The target was the acetyl-coenzyme A carboxylase carboxyl transferase subunit alpha of Geobacter metallireducens.

Target sequence: MASQYQLEFEKPVFELEQKIQELADIAGDNVELKTEVVKLEKKVDKMREVIFANLSRWQMVQVARHIDRPFTLDYLTHIFTDFVELHGDRLFGDDHAIVGGMAKLDGEPVMVIGHQKGRDTKEKVYRNFGMPNPEGYRKALRLMEMAERFRMPIITFVDTPGAYPGIGAEERGQAEAIARNLREMAALTVPIIVVITGEGGSGGALAIAVGDRVLMLEYSIYAVISPEGCAAILWSDGTKGAQAAEALKLTAPDLKELDVIDEIVKEPLGGAHRDHETMAKNLHEALARHLKELKALSVEQLVEGRYQKFRKMSRFAE

Starting minibinder sequence: SIVERIYDIYDRGAEEGEVEEALEEIAKELYKFFGLADEPDDDDIALLMDFLYMLYKDYDEERR

Co-folded model of the target and the binder:
Amino acid sequence: MASQYQLEFEKPVFELEQKIQELADIAGDNVELKTEVVKLEKKVDKMREVIFANLSRWQMVQVARHIDRPFTLDYLTHIFTDFVELHGDRLFGDDHAIVGGMAKLDGEPVMVIGHQKGRDTKEKVYRNFGMPNPEGYRKALRLMEMAERFRMPIITFVDTPGAYPGIGAEERGQAEAIARNLREMAALTVPIIVVITGEGGSGGALAIAVGDRVLMLEYSIYAVISPEGCAAILWSDGTKGAQAAEALKLTAPDLKELDVIDEIVKEPLGGAHRDHETMAKNLHEALARHLKELKALSVEQLVEGRYQKFRKMSRFAE
Amino acid sequence: SIVERIYDIYDRGAEEGEVEEALEEIAKELYKFFGLADEPDDDDIALLMDFLYMLYKDYDEERR
Repeated sequence: MASQYQLEFEKPVFELEQKIQELADIAGDNVELKTEVVKLEKKVDKMREVIFANLSRWQMVQVARHIDRPFTLDYLTHIFTDFVELHGDRLFGDDHAIVGGMAKLDGEPVMVIGHQKGRDTKEKVYRNFGMPNPEGYRKALRLMEMAERFRMPIITFVDTPGAYPGIGAEERGQAEAIARNLREMAALTVPIIVVITGEGGSGGALAIAVGDRVLMLEYSIYAVISPEGCAAILWSDGTKGAQAAEALKLTAPDLKELDVIDEIVKEPLGGAHRDHETMAKNLHEALARHLKELKALSVEQLVEGRYQKFRKMSRFAE
Repeated sequence: SIVERIYDIYDRGAEEGEVEEALEEIAKELYKFFGLADEPDDDDIALLMDFLYMLYKDYDEERR
């Protein structure tokens, strides 16, 4: 039961943690047993340090997809205040895979937009597994245009397997909505900070990922195609995602080396899913710093710099 | 909260004209609260009202 949320490569760590708990349960006031518990706890931390310092690309994909990773709404709770969620429009309904609205960051008004996944079966279906429909991307654009009208900075949170792959007519509308967002975001006259918090899948992620600063969490991933999709193309076998992941440059260090992102935001030991508060604190510091820098730029400097970053991100995503 | 106010409008059984008037007041309050506009024009109000109305409709659909 507990193992369904455990990463397989952490199994030795969880086995030791279980031993520590058993020892702690019988320790009481016994100084020798308490000392042993502390010693073993330090050993667990060192084991995690080694494991997470040496993650394979496939292991990092598993961390990025962990069910307990903070989602957009979790970051809204920890980093921002006074969030007022805004929904789609009357014509198309509301896509629950995209959340967005007005909030305050350190007392300043900002527009926040992000992909939203779910954790239980009901939430996953409600959020369409984090895969937006065309109306989700149209909602995102309307929110960004409102932000521009009122000179609010925009902060986006990217965490999606990709755009919803529905039937042909919906897919054609999907491609148009994504393409329009790419063009319109490039021209917006307010600061845009993009944060890749989990996984980013191709054009579905890119449709809210055009920005002046592109940040990735340490164990997040961003790829032109999913490992499973890549495996299906290469070997006609989507179950070979682990092998395909090793061929993709999809990690934060990979993208930093390619000059596609501006900053890697450190995650707590063992990943953001283990400590939402520390993850949010680290991200808050980075957001505040980048926003201050961007507000000092002229509109011309902002838009020209963004265009150059978009071209780099677009060539990577192709 | 704003969400609670919108849900209360629904739960009271407000008619459409009353709903529109209440959402307009909320929109004006939000523009002031976020420091976006002290005197929003009709287009500003309509823009935010479209978003607020969808929250009202989403609540209605969940109750069905």

All structures and effects described here were predicted and assessed at the binding interface by computation, not measured.

## Candidate 1: Leu36Gln, Glu62Arg

Leu36Gln replaced a binder loop residue that lay against the target's Pro109, Phe150 and Met152, while Glu62Arg replaced a helix 3 residue hydrogen-bonded to target Tyr126. The candidate scored below the starting design. Gln36 hydrogen-bonded to the target backbone at Phe150 and Arg151, and Arg62 found no lasting partner. The new bonds probably did not repay the lost nonpolar contacts and Tyr126 bond.

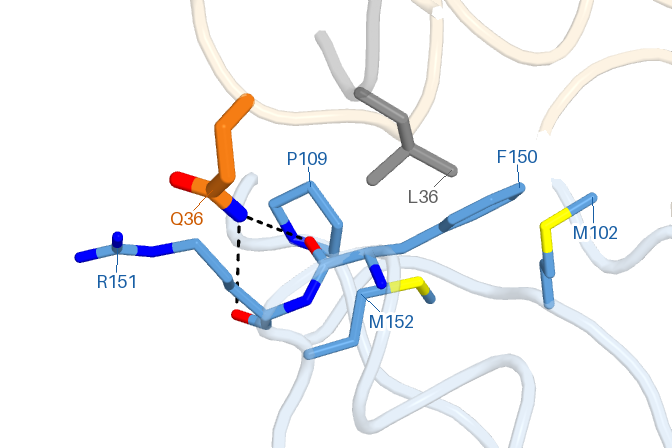
Leu36Gln is shown with the old side chain in gray, the new in orange, and target residues including Pro109, Phe150 and Met152 in blue. Dashes in these pictures mark polar contacts in a single prediction; some don't hold up in repeat predictions, and the text doesn't count them.

## Candidate 2: Leu30Arg, Leu48Phe

Leu30Arg in helix 2 and Leu48Phe in helix 3 altered leucines that both touched target Met102, with Leu30 also reaching Val84 and Leu48 reaching Leu86. Predicted affinity decreased sharply. The binder could not be placed reliably, so its contacts were unknown. A charge on this nonpolar surface, crowding by the ring, or both may have been responsible.

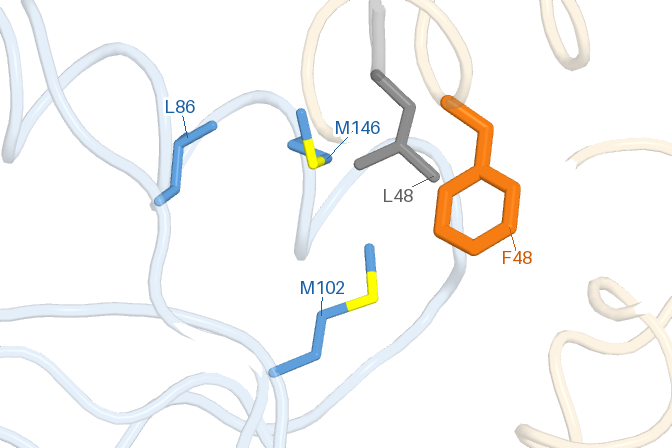
Leu48Phe is shown beside target Leu86, Met102 and Met146.

## Candidate 3: Phe33Glu, Leu47Ile, Asp58Gln

Phe33Glu changed a helix 2 residue that rested on target Asp82 and Lys104. In helix 3, Leu47Ile altered a contact with target Met146, and Asp58Gln replaced an acid close to target Asp94. The candidate outperformed the starting design in silico and became the running best.

Gln58 hydrogen-bonded to target His87 and Asp94, and Ile47 reached Arg149 as well as Met146. Glu33 kept a backbone hydrogen bond to Lys104 but brought a like charge near Asp82. Exchanging repulsion for hydrogen bonding at position 58 was a plausible source of the gain, although no change was tested alone.

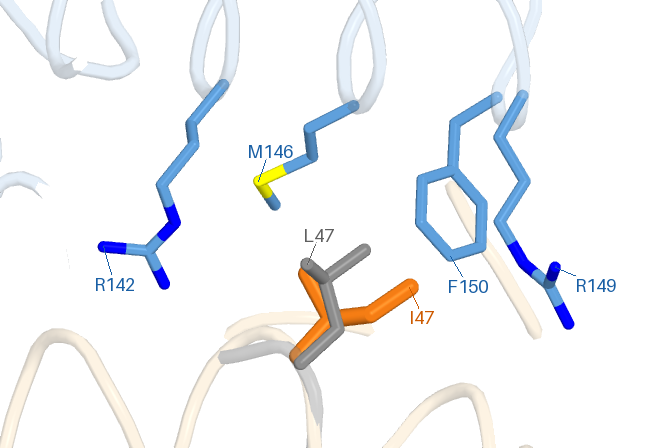
Leu47Ile is shown with target Arg142, Met146, Arg149 and Phe150.

## Candidate 4: Ile45Val, Met54Gln

Ile45Val and Met54Gln both fell in helix 3, where Ile45 had no persistent contact with the target and Met54 lay against its His87 and Gly88. The result was a predicted gain, and both changes joined the previous three in the running best. Val45 stayed off the interface and Gln54 kept the same partners, so the contacts did not explain the improvement. An amide may simply have suited this polar target loop better.

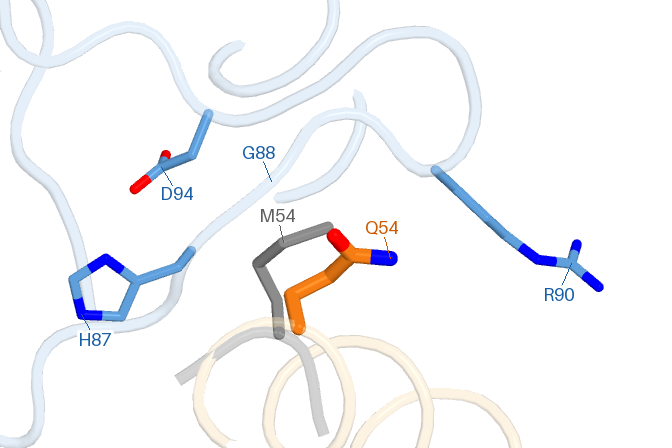
Met54Gln is shown near target His87, Gly88, Arg90 and Asp94.

## Candidate 5: Tyr31Phe, Phe51Tyr

Tyr31Phe removed a hydroxyl from a helix 2 ring touching target Met146 and Phe150. Phe51Tyr added one to a helix 3 ring seated among target Leu86, Arg142, Leu143 and Met146. The candidate scored below the running best. Tyr51 kept those neighbors, but Phe31 lost Met146, and binder Leu30, Leu36 and Leu48 each lost a nonpolar partner despite new contacts elsewhere. Either looser packing or a hydroxyl in largely hydrophobic surroundings could have caused the loss.

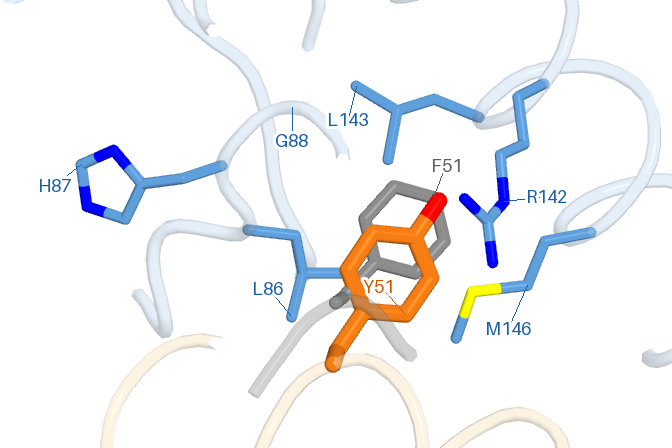
Phe51Tyr is shown among target Leu86, Arg142, Leu143 and Met146.

## Candidate 6: Asp41Asn, Asp44His, Gln54Phe

Asp41Asn in the binder loop and Asp44His in helix 3 replaced acids salt-bridged to target Arg149, the latter also touching Phe150. Gln54Phe altered the residue beside target His87 and Gly88. A large predicted loss followed. Both bridges disappeared, with His44 retaining only Phe150. Phe54 extended to target Gly93 and Asp94, while binder Gln58 lost its hold on Asp94. Losing the charge pairing was probably costly, and the new ring may have displaced Gln58.

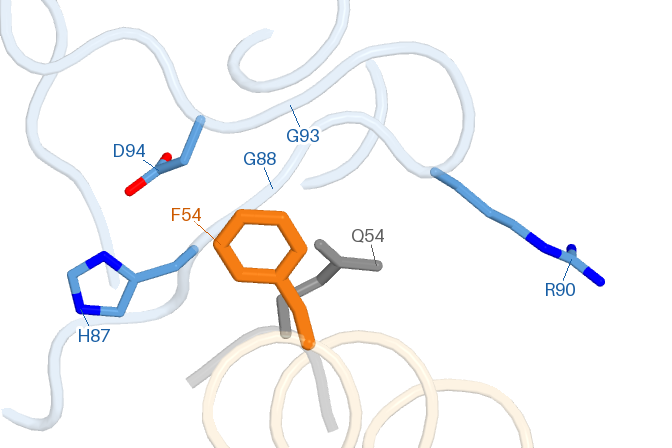
Gln54Phe is shown with target His87, Gly88, Gly93 and Asp94.

## Candidate 7: Asp41Thr, Leu55Lys

Asp41Thr replaced the loop acid paired with target Arg149, and Leu55Lys changed a helix 3 residue resting on target His87. Predicted affinity was essentially unchanged, and the running best was retained. Thr41 only grazed Arg149, while Lys55 still lay against His87. The Asp41 bridge therefore seemed dispensable while binder Asp44 remained, unless the two changes had offset each other.

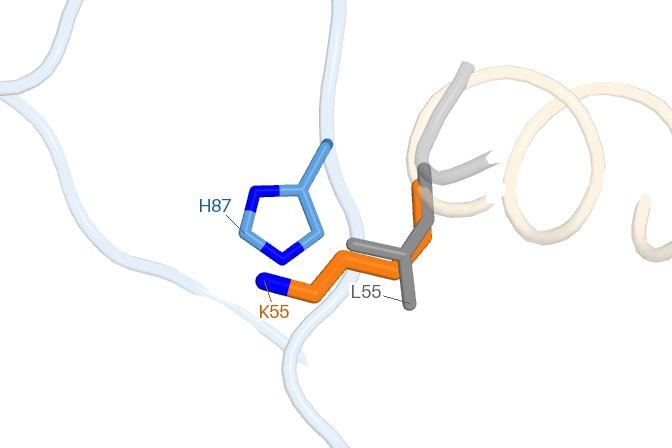
Leu55Lys is shown next to target His87.

## Candidate 8: Leu36Val, Phe51Gln

Leu36Val shortened the loop side chain on target Pro109, Phe150 and Met152, and Phe51Gln removed the ring among target Leu86, Arg142, Leu143 and Met146. The candidate scored far below the running best. Gln51 hydrogen-bonded to the target's His87 backbone but lost Arg142 and Leu143, and Val36 touched only Phe150 and Arg151. The smaller residues probably left hydrophobic surface poorly covered.

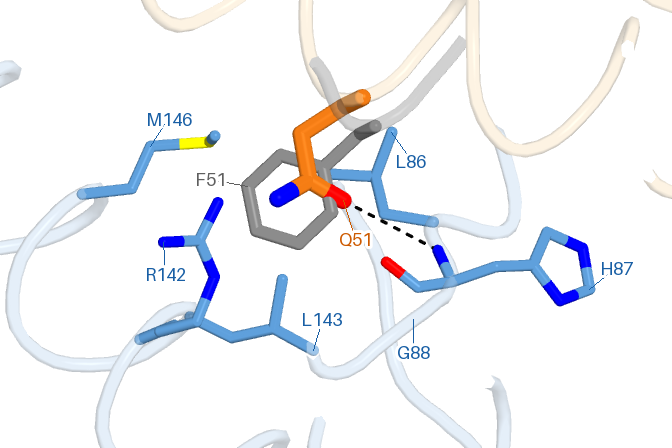
Phe51Gln is shown with target Leu86, His87, Arg142, Leu143 and Met146.

## Candidate 9: Phe34Met, Leu36Glu

Phe34Met replaced a helix 2 ring that contacted target Asp82, Val84, Met102, Ala103, Lys104 and Pro109. Leu36Glu put an acid where leucine had met target Pro109, Phe150 and Met152. The pair was expected to reduce affinity greatly. No trustworthy binding arrangement emerged, but a flexible chain may have substituted poorly for the broad ring, and burying a carboxylate against nonpolar groups is generally unfavorable.

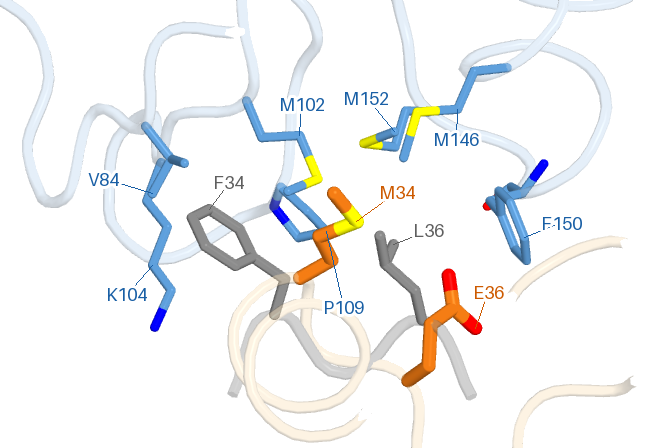
Phe34Met and Leu36Glu are overlaid on the earlier design's pose, with target Val84, Met102, Pro109 and Phe150.

## Candidate 10: Leu36Phe, Phe51Leu, Gln58Leu

Leu36Phe enlarged the residue on target Pro109, Phe150 and Met152, Phe51Leu shrank the one between target Leu86 and the helix bearing Leu143, and Gln58Leu removed the amide bonded to target Asp94. The candidate heavily underperformed the running best in silico. Its placement was too uncertain to assign contacts. All the new residues were hydrophobic, suggesting that this property could not stand in for shape or hydrogen bonding.

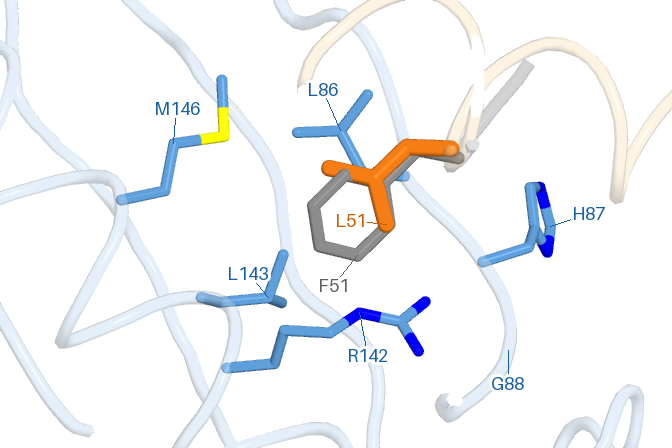
Phe51Leu is shown among target Leu86, Arg142, Leu143 and Met146.

## Candidate 11: Asp44Glu, Asp50Asn

In helix 3, Asp44Glu lengthened the acid contacting target Arg149 and Phe150, and Asp50Asn neutralized the one salt-bridged to target Arg90. Predicted affinity decreased steeply. Glu44 preserved both its bridge and its Phe150 contact, whereas Asn50 only brushed target Gly88, Asp89 and Arg90. The missing Arg90 bridge was the likelier cause, though a cost from the longer Glu44 could not be excluded.

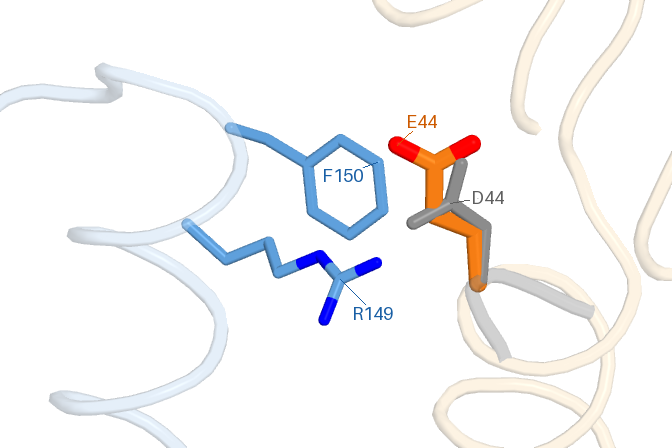
Asp44Glu is shown beside target Arg149 and Phe150.

## Candidate 12: Phe34His, Asp44Trp

Phe34His altered the ring lying across the target's strands around Val84, Met102 and Pro109, and Asp44Trp replaced the acid next to target Arg149 and Phe150. The outcome was a large predicted loss. The complex could not be modelled with confidence. A smaller, more polar ring at position 34 and a bulky group unable to form a salt bridge at 44 were both plausible liabilities.

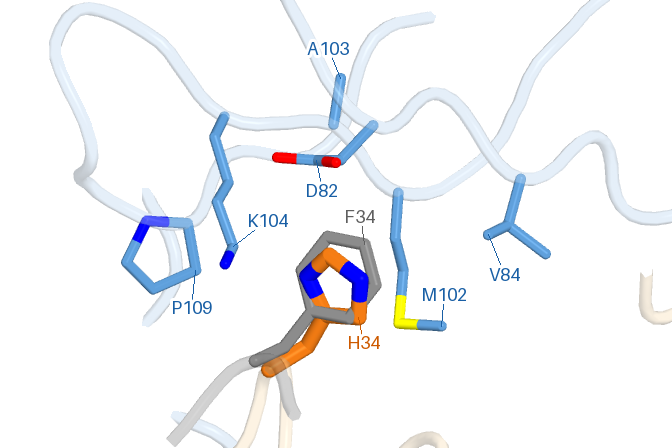
Phe34His is overlaid on the earlier design's pose, with target Val84, Met102, Lys104 and Pro109.

## Candidate 13: Ile47Gln, Gln54Leu, Gln58Asn

Along helix 3, Ile47Gln changed the residue on target Met146 and Arg149, Gln54Leu the one on His87 and Gly88, and Gln58Asn the one bonded to Asp94. The candidate scored far below the running best. Gln47 and Asn58 made only glancing contacts, and binder Leu48 lost target Met102. Leu54 spread further along the target loop, and binder Glu20 gained a salt bridge to target Arg90. These additions apparently could not offset a polar residue at 47, a shorter reach at 58, or both.

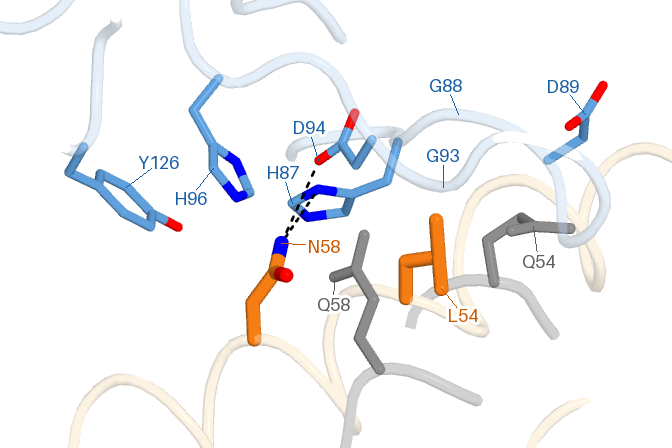
Gln54Leu and Gln58Asn are shown with target His87, Gly88, Asp94 and Tyr126.

## Candidate 14: Tyr31Phe, Leu36Met

Tyr31Phe, at the ring touching target Met146 and Phe150, was combined with Leu36Met, at the residue on target Pro109, Phe150 and Met152. The candidate underperformed the running best in silico. Phe31 again lost Met146, while Met36 kept Phe150 but exchanged Pro109 and Met152 for Met102. Either change could have loosened the fit around Phe150.

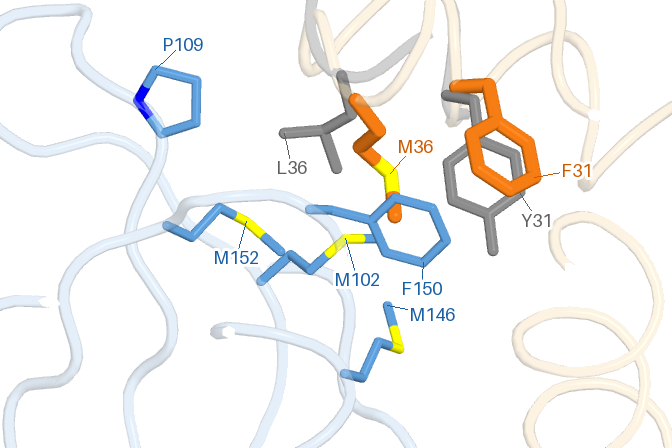
Leu36Met and Tyr31Phe are shown with target Met102, Pro109, Met146, Phe150 and Met152.

## The resulting design and the target's preferences

Candidate 4 was the best design overall, carrying Phe33Glu, Ile45Val, Leu47Ile, Met54Gln and Asp58Gln. It scored above the starting design, and its interface was predicted with confidence.

Final sequence: SIVERIYDIYDRGAEEGEVEEALEEIAKELYKEFGLADEPDDDDVAILMDFLYQLYKQYDEERR

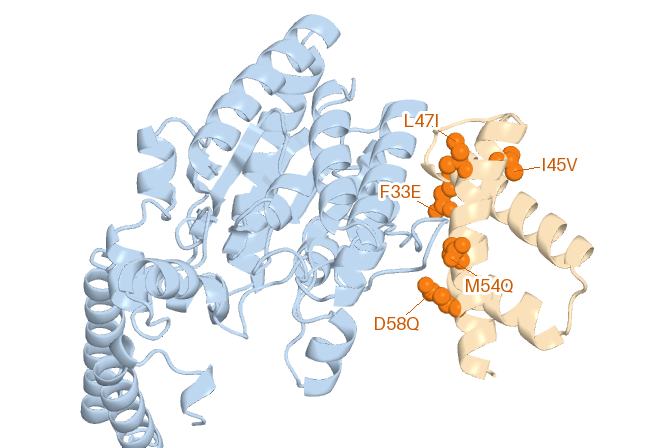
The final complex is shown with the target in pale blue, the binder in pale orange, and side chains differing from the start as orange spheres.

Because changes were always combined, preferences at single positions remained inferences. The predictions favored a closely fitted hydrophobic center: binder Phe34, Leu30 and Leu48 around target Met102, Leu36 and Tyr31 against Phe150, and Phe51 and Ile47 against Met146. Around it, they favored aspartates at binder positions 44 and 50, paired with target Arg149 and Arg90, and glutamines at 54 and 58 along the target loop from His87 to Asp94. Binder positions 33, 41, 45 and 55 appeared more tolerant.

The predictions argued against polar or charged replacements in the hydrophobic center, reshaping binder residues 34, 36 or 51, removing the charge at 44 or 50, and placing an acid opposite target Asp94.